# Side-chain replacements in a minibinder against a Pseudomonas eCIS core domain-containing protein

A site built from helices and loops, with leucine, valine and alanine lying beside aromatic and charged residues, poses a mixed chemical problem: a binder must cover nonpolar surface while leaving polar groups access to water or to a partner. Such a site, on an eCIS core domain-containing protein from Pseudomonas, was the target of a 63-residue minibinder. All structures and binding changes described here were computed, and none was measured.

Target sequence: MSSPLYRPLLLCLTLGLAAPSPAAATLQGEMPGQANDLFTLLDNVARMASSGLANWLRLSRDSAMAAGVEPIPLDIRVQLEPWYDFQVLDAARFQIGNPQQLDAASAFLQNPDVAAVTLVDVIVFRNAEDARSNIALWAHELKHVQQYQQWGVDDFAARYTRNYEAVEAPAYKIQAEVAKALRLAPGDSLAGH

Starting binder sequence: MIEVEVYASFGGFQFSLTAVLESFDDKPLFVKYKGLDILIQPKGLLSEEEALRRFEEWRKENA

Folding the sequences together gives this model.
């Protein structure tokens, strides 16, 4: 079993380099007690990962917002009101990713195992079918919108770089709960029993 | 002083940078550190393509 997280991710980060790269400026010409030993380098890399992710999220969100976004569709929103309050549902925006574009969000979605990415309050779907009808996937991404609201972008990035599984676990949990609820009402309303 | 190339990966993200160390072995170093997978090598030891190929192999073996 191959992990989709190991696919060629450098392209995604190099597209994030449309913003200035802090890496070269941070480590170039470093002086005593930091640049010259391996442990200091490793700590600098960890800090750069967290701050780099936060900057990438902000820039990618602004780019996605500028390209045009829509509020959550009413029929999707109604189905998710049992799971999410108005603070999350009102804030969320979405768009469909364009694989022809070279922005950071579209590059990240080139990984076929990634169905959507949440950029703070903007959800970018790989395809229109999921945005139109995949309620469980919406529930997953809306959990991230809620996490961004609770923690802020910097803290979200720090948590994600430290232990991304801990950040993803609540999103997968609610995705599974919603998928189960929908399966128990196949083709009909949930009131079928 | 030795220039090194650093490749780092976490979650679905990857980035690279160069740095200077007082000393470093003439071979690649692969390590897990604070949630990151990291490859460090002397600048130019392996091509970028070969370095990334070995990094991906190592990450799969140590997933």

The starting binder laid a β-sheet against the target helices. Each variant was compared with the template, meaning the best design at that point, and replacements were carried forward only where stated.

## Q14E and E22D

Introduced into the starting design, Q14E and E22D produced essentially no net change in predicted binding. Binder position 14, in strand 2, lost contact with target Leu10. Loop position 22 exchanged a backbone hydrogen bond to target Asn36 for contact with the like-charged Asp37. These apparently unfavorable changes were tolerated, suggesting that neither original contact was essential.

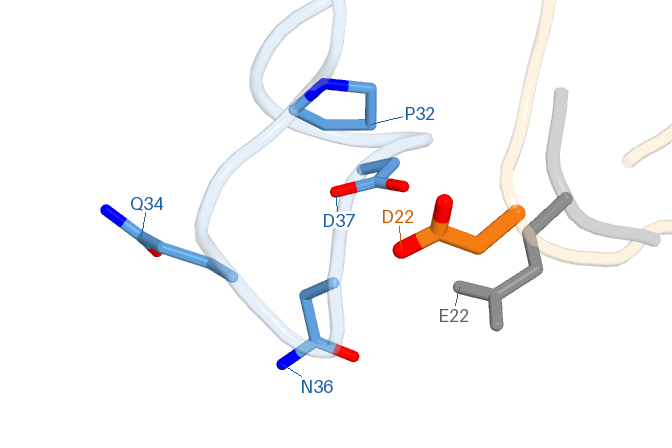
E22D near target Asn36 and Asp37, with the old side chain gray, the new one orange and target residues blue. In every panel, a dashed line is a polar contact in that particular model; the description keeps to bonds found in a majority of the models.

## F15W and L29I

As a variant of the template, F15W with L29I was a weaker predicted binder. In strand 2, Phe15 had rested against target Leu13, Val45 and Ala49, whereas tryptophan met Leu27 and Ala49. Binder position 29, in strand 3, lost target Leu38, and binder Phe10 left target Ala49 and Leu53. The larger indole may have displaced the sheet, although the two replacements were not separated.

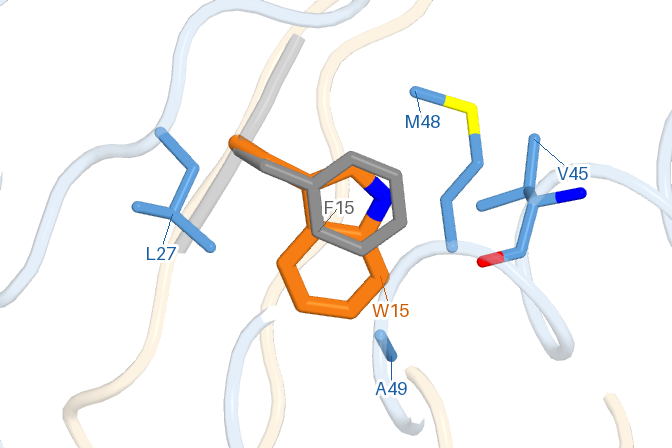
F15W with target Leu27, Val45, Met48 and Ala49, the old binder overlaid on the new pose.

## F10L and R59H

Predicted affinity for F10L with R59H declined from that of the template. Binder Phe10, in strand 1, had spanned target Ala49, Leu53 and Thr161; leucine reached only Thr161. Binder position 59, in the helix, made no consistent contact in either form, so the reduced reach of leucine was the likelier cause.

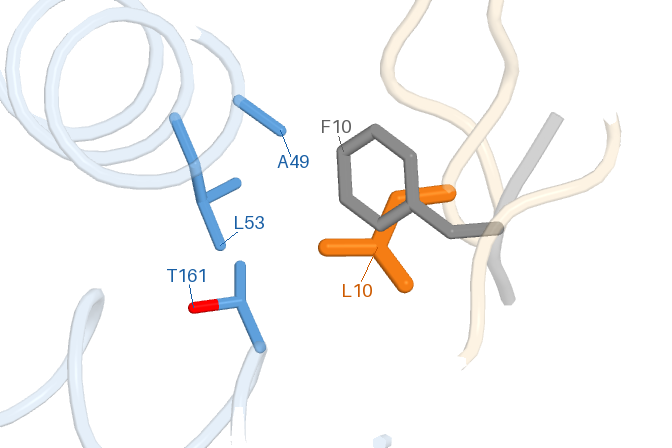
F10L beside target Ala49, Leu53 and Thr161.

## I40S and A63G

Introduced into the template, I40S and A63G produced a large loss in predicted binding, and the variant could not be placed reliably on the target. Binder Ile40, in strand 4, had only grazed target Leu38, Leu41 and Leu42, while the binder's terminal Ala63 had no regular partner. Such sparse contacts did not explain the loss. Serine may have weakened the binder's own hydrophobic packing.

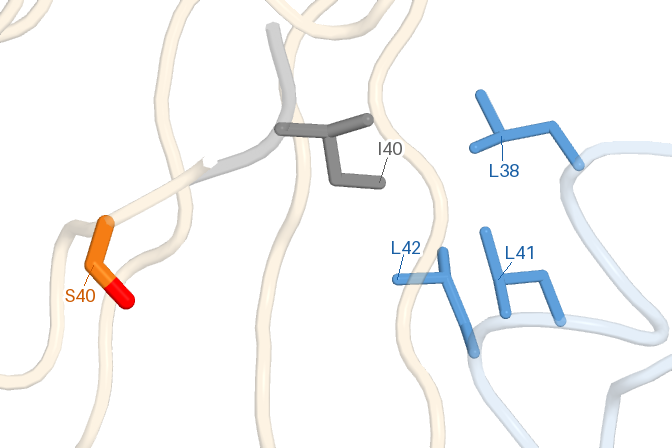
I40S near target Leu38, Leu41 and Leu42, the variant overlaid on the template pose.

## Q14F and S16K

The variant carrying Q14F and S16K was predicted to bind about as well as the template. Along strand 2, Phe14 lost the glutamine's contact with target Leu10, and Lys16 brushed target Leu27 where serine had no steady partner. The added aromatic ring apparently found no surface to cover.

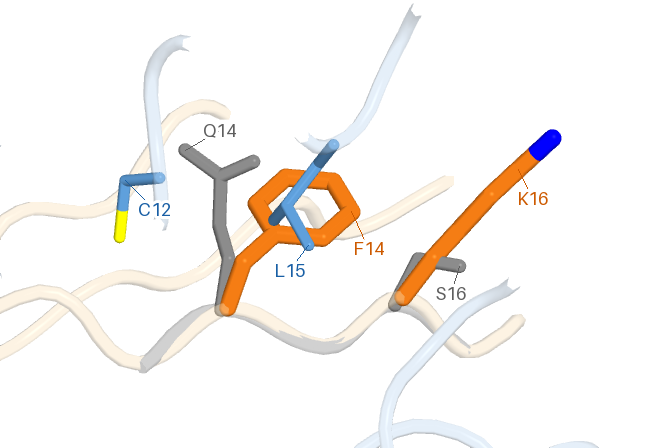
Q14F and S16K with target Cys12 and Leu15, the old binder overlaid on the new pose.

## V6M and L36M

Computed affinity for V6M with L36M showed no clear departure from the template. In strand 1, Met6 settled against target Leu41 and Val45, which valine had only skimmed. In strand 4, Met36 kept target Ala46 but lost the leucine's contacts with Val45 and Ala49. Gains and losses may have offset each other.

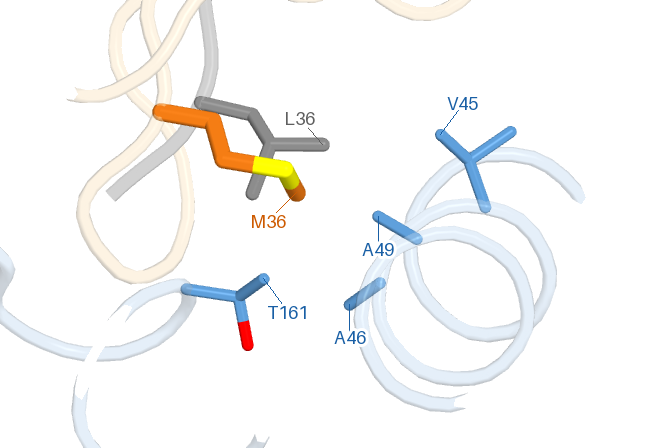
L36M beside target Val45, Ala46, Ala49 and Thr161.

## L17V and T18P

Introduced into the template, L17V and T18P produced a gain in predicted binding, and both were carried forward. In strand 2, position 17 kept target Met48 and exchanged Leu27 for Met31, while position 18 lost a marginal contact with target Leu27. Valine suits β-strands, and proline restricts the backbone and removes an amide hydrogen. The pair may therefore have reshaped the strand, since the contacts alone offered little explanation.

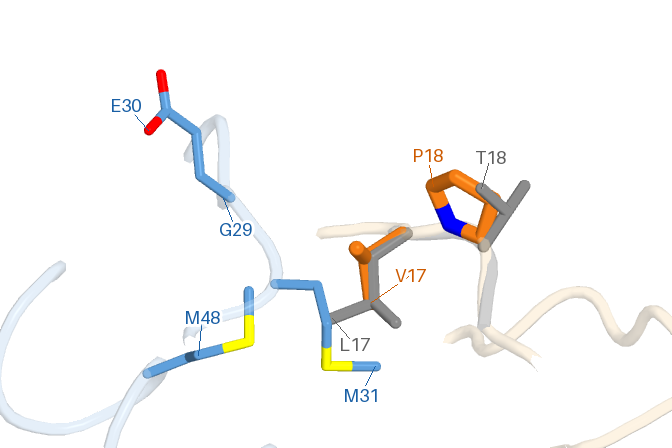
L17V and T18P with target Met31 and Met48, the old binder overlaid on the new pose.

## G12K and L21V

As a variant of the new template, G12K with L21V was a weaker predicted binder. Unlike glycine, binder Lys12 reached from its loop to form a salt bridge with target Glu141 and hydrogen bonds with Ala116 and Tyr160. In strand 2, however, Val21 retained target Leu41 but lost Asp37 and Leu38, and binder Ala19 left Leu41. The new polar contacts, which carry a desolvation cost, may not have repaid the lost packing.

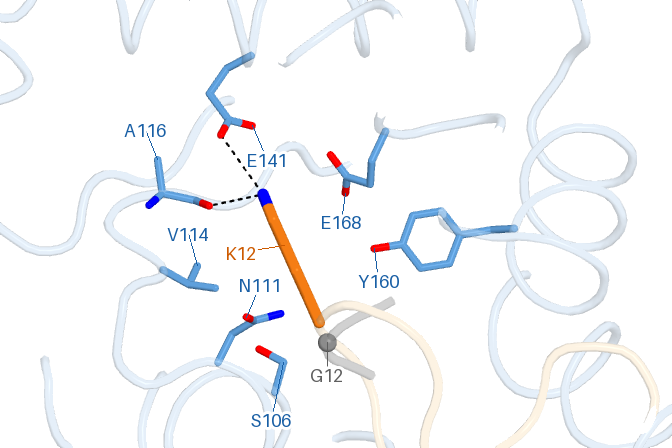
G12K with target Ala116, Glu141 and Tyr160, the old binder overlaid on the new pose.

## V4E and K34R

Predicted affinity for V4E with K34R fell far below that of the template. Binder Val4, in strand 1, had lightly touched target Leu41, and glutamate did not. Loop residue Arg34 preserved the lysine's salt bridge to target Asp43 but lost contact with Ala46 and Arg162. Placing a charge on the sheet's hydrophobic face was a plausible cause, though it was not isolated.

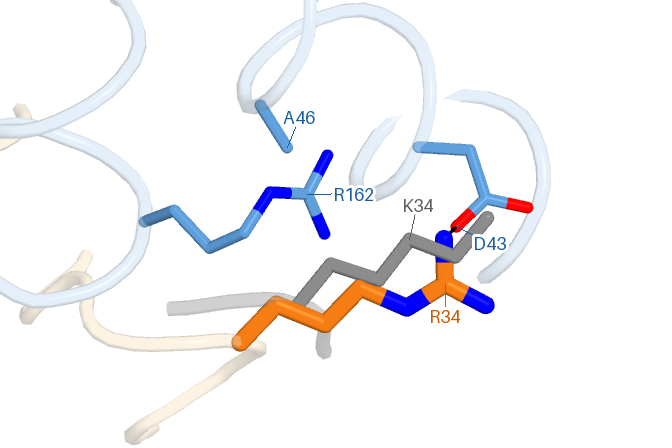
K34R beside target Asp43, Ala46 and Arg162.

## Q14E and A19L

Introduced into the template, Q14E and A19L produced a gain in modelled binding, and both were retained. In strand 2, Ala19 had contacted target Leu41, whereas the longer leucine reached Met48, a suitable nonpolar partner. Binder position 14, previously unengaged, just grazed target Leu13. As the pose shifted, binder Gly11 and Phe13 engaged target Tyr160. Leucine seemed the likelier contributor, although Q14E could not be excluded.

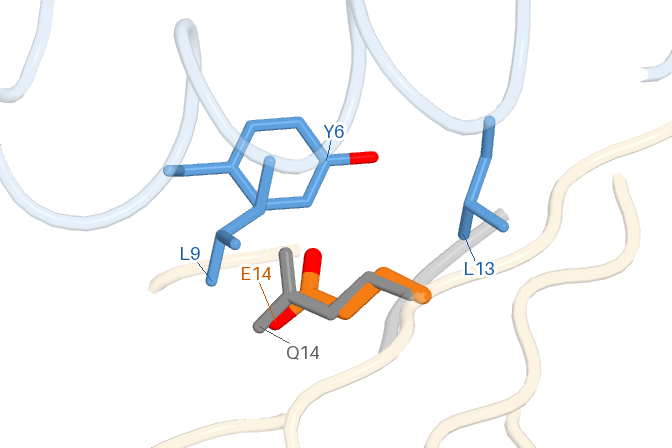
Q14E with target Tyr6, Leu9 and Leu13, the old binder overlaid on the new pose.

## F10H and E14M

The variant carrying F10H and E14M was a far weaker predicted binder than the template. Binder His10 kept target Tyr160 and Thr161 but lost Ala49 and Leu53, and the backbone hydrogen bond from binder Gly11 to Tyr160 disappeared. Binder position 14 merely moved its glancing contact from target Leu13 to Cys12. The smaller, polar imidazole probably matched the nonpolar patch poorly.

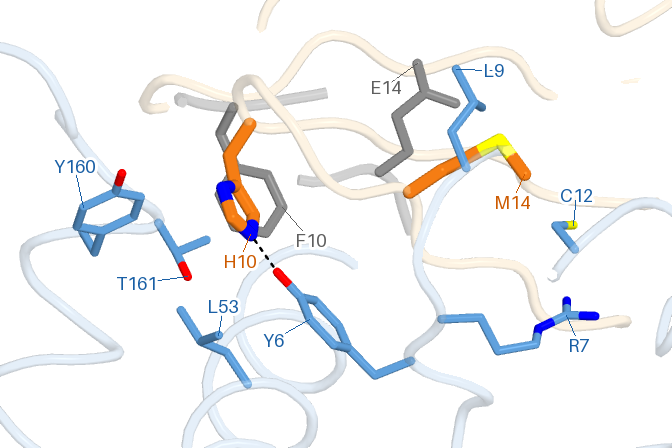
F10H and E14M with target Cys12, Leu53, Tyr160 and Thr161.

## V20E and K34E

Predicted affinity for V20E with K34E improved on the template, and both were carried forward. In strand 2, Glu20 brushed target Pro22, Ala25 and Thr26, where valine had made no steady contact. Binder Glu34 gave up the salt bridge and faced a like charge in target Asp43, but now lay against Arg162, whose charge would have repelled lysine. Binder Gly35 gained a backbone hydrogen bond to target Thr161, and binder Tyr33 reached target Ala46. The charge reversal may have let this loop sit closer.

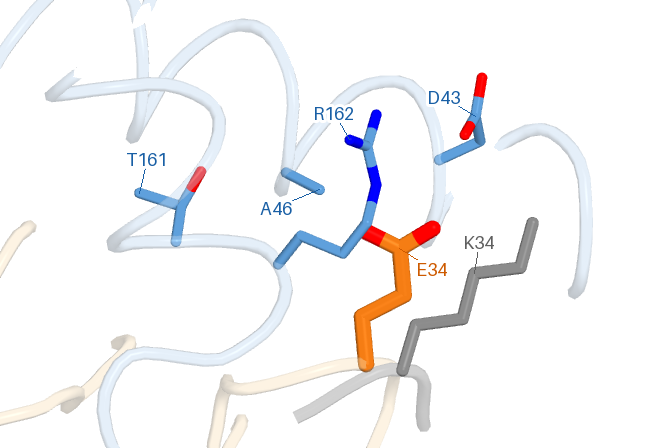
K34E among target Asp43, Ala46, Thr161 and Arg162.

## F15Y and I40S

Introduced into the template, F15Y and I40S produced a large loss in predicted binding. Binder Tyr15 kept the phenylalanine's contacts with target Met48 and Ala49. Binder Ser40 lost the isoleucine's contact with target Leu41, which also parted from binder Leu21. The recurrence of a large loss with I40S implicated the serine, although a cost from the tyrosine hydroxyl remained possible.

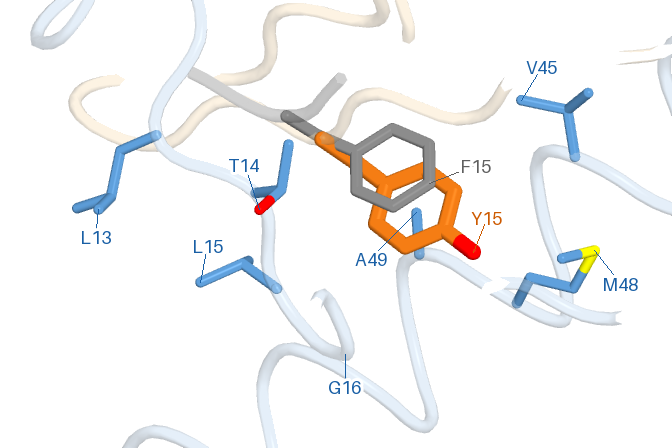
F15Y near target Val45, Met48 and Ala49.

## E20K and V31I

As a variant of the template, E20K with V31I was predicted to be about equally effective. Binder Lys20 lost the glutamate's faint contacts, and Ile31, in strand 3, met target Leu42 as valine had. Tolerance of the opposite charge at position 20 hinted that K34E had mattered more in the earlier gain.

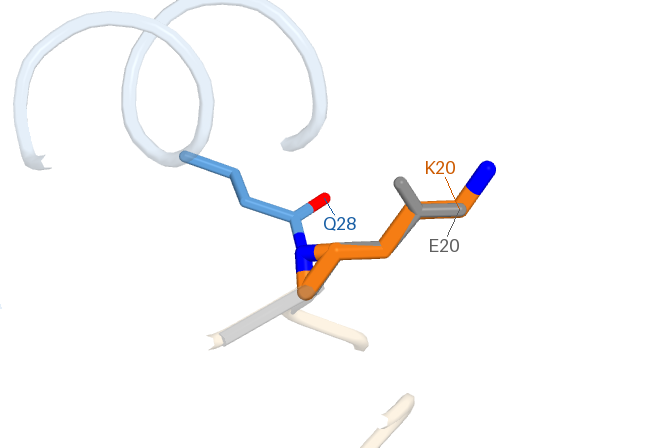
E20K with target Gln28, the old binder overlaid on the new pose.

## A8G and F10H

Computed affinity for A8G with F10H declined steeply from the template. In strand 1, Gly8 lost a light contact with target Val45, and His10 again kept target Tyr160 and Thr161 while losing Ala49. Binder Glu34 and Gly35 also lost their respective contacts with target Arg162 and Thr161. Glycine may have loosened the strand, but the result agreed with the other losses that accompanied removal of Phe10.

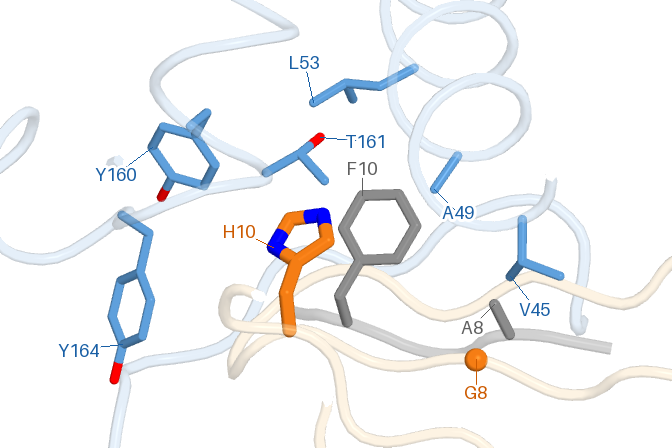
A8G and F10H with target Val45, Ala49, Tyr160 and Thr161.

## F13G and L36A

Introduced into the template, F13G and L36A produced a loss in predicted binding. Binder Phe13, in strand 2, had nestled among target Leu53, Trp56, Phe108 and Tyr160; glycine offered only a backbone hydrogen bond to target Leu11. Binder Leu36 had covered target Ala46 and Thr161, whereas alanine scarcely reached Thr161. Both replacements removed nonpolar surface, and either could have contributed.

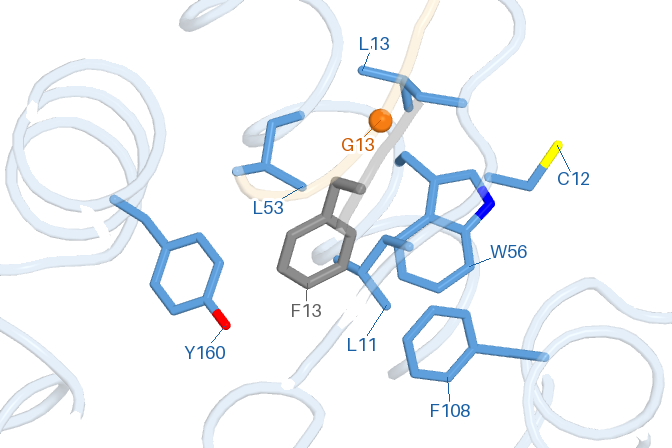
F13G with target Leu11, Leu53, Trp56, Phe108 and Tyr160.

## I38M and I40G

The variant carrying I38M and I40G was a far weaker predicted binder, with no reliable bound arrangement. In strand 4 of the template, Ile38 had covered target Leu42 and Val45, and Ile40 had met target Leu41. Losing both β-branched side chains may have destabilized the strand as well as its binding surface.

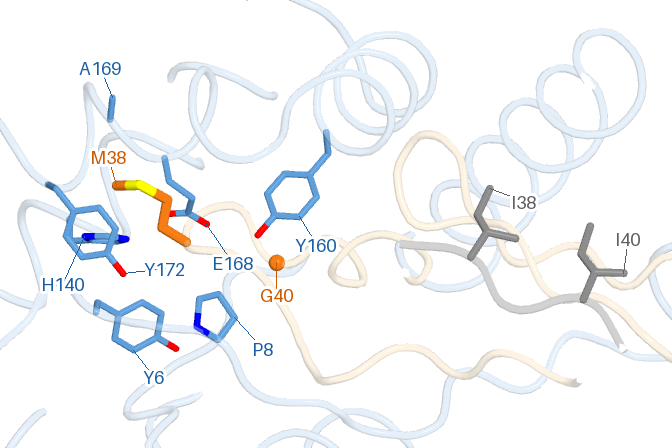
I38M and I40G with target Tyr6, His140, Tyr160 and Tyr172, the variant overlaid on the template pose.

## F13L and E22D

Predicted affinity for F13L with E22D declined from the template. Binder Leu13 retained target Leu53, Phe108 and Tyr160 but missed Trp56. Binder position 22 shifted a marginal contact from target Gly29 to Gln34. Because E22D had been tolerated in an earlier pairing, loss of the aromatic ring was the more probable cause.

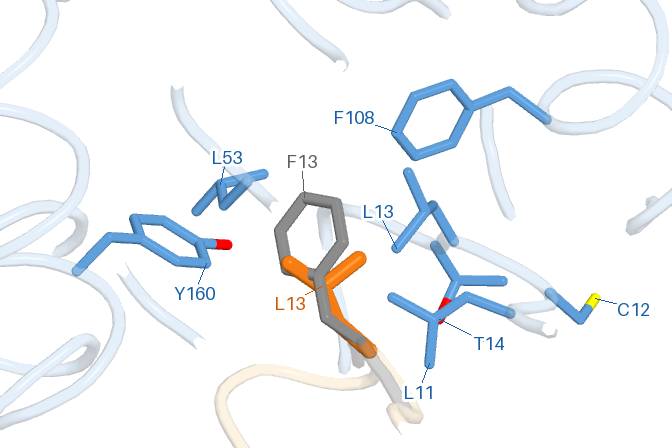
F13L with target Leu53, Phe108 and Tyr160, the old binder overlaid on the new pose.

## The design carrying Q14E, L17V, T18P, A19L, V20E and K34E

The best design combined these six replacements. It had a confidently modelled interface and was predicted to bind far better than the starting design.

Final binder sequence: MIEVEVYASFGGFEFSVPLELESFDDKPLFVKYEGLDILIQPKGLLSEEEALRRFEEWRKENA

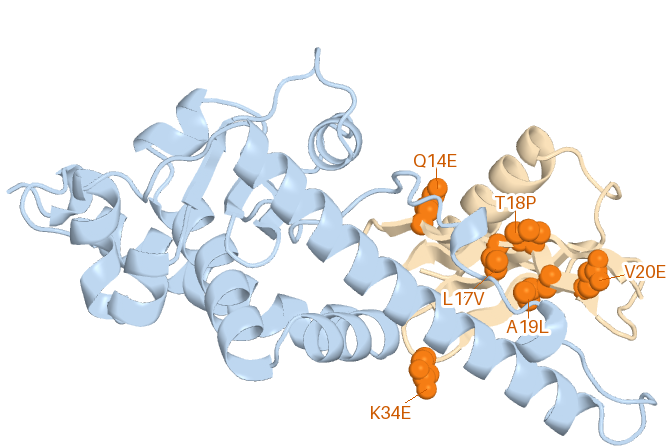
The final complex, with the target pale blue, the binder pale orange and side chains that differ from the start as orange spheres.

## What the predictions favored

The predictions favored phenylalanine at binder positions 10 and 13, the first against target Ala49, Tyr160 and Thr161, and the second among target Leu53, Trp56, Phe108 and Tyr160. Binder Phe15 and Leu19 extended this nonpolar surface over target Met48, with Val17 and Pro18 possibly shaping the strand between them. Aliphatic side chains at binder positions 6, 21, 31, 36, 38 and 40 covered the target helix from Leu41 to Ala46.

At the polar margin, the favored design had binder Tyr33 hydrogen-bonded to target Asp43, an acidic residue at binder position 34 beside target Arg162, and backbone hydrogen bonds from binder Gly11 and Gly35 to target residues 160 to 162. Binder positions 14, 16, 20 and 22 appeared more permissive.

Because replacements came in pairs, preferences at single positions remained inferences. The predictions argued most strongly against histidine at binder position 10 and serine or glycine at 40, and also against smaller side chains at 10 and 13. More tentatively, they disfavored charge at position 4, larger rings at 15, and giving up hydrophobic packing in exchange for added polar contacts.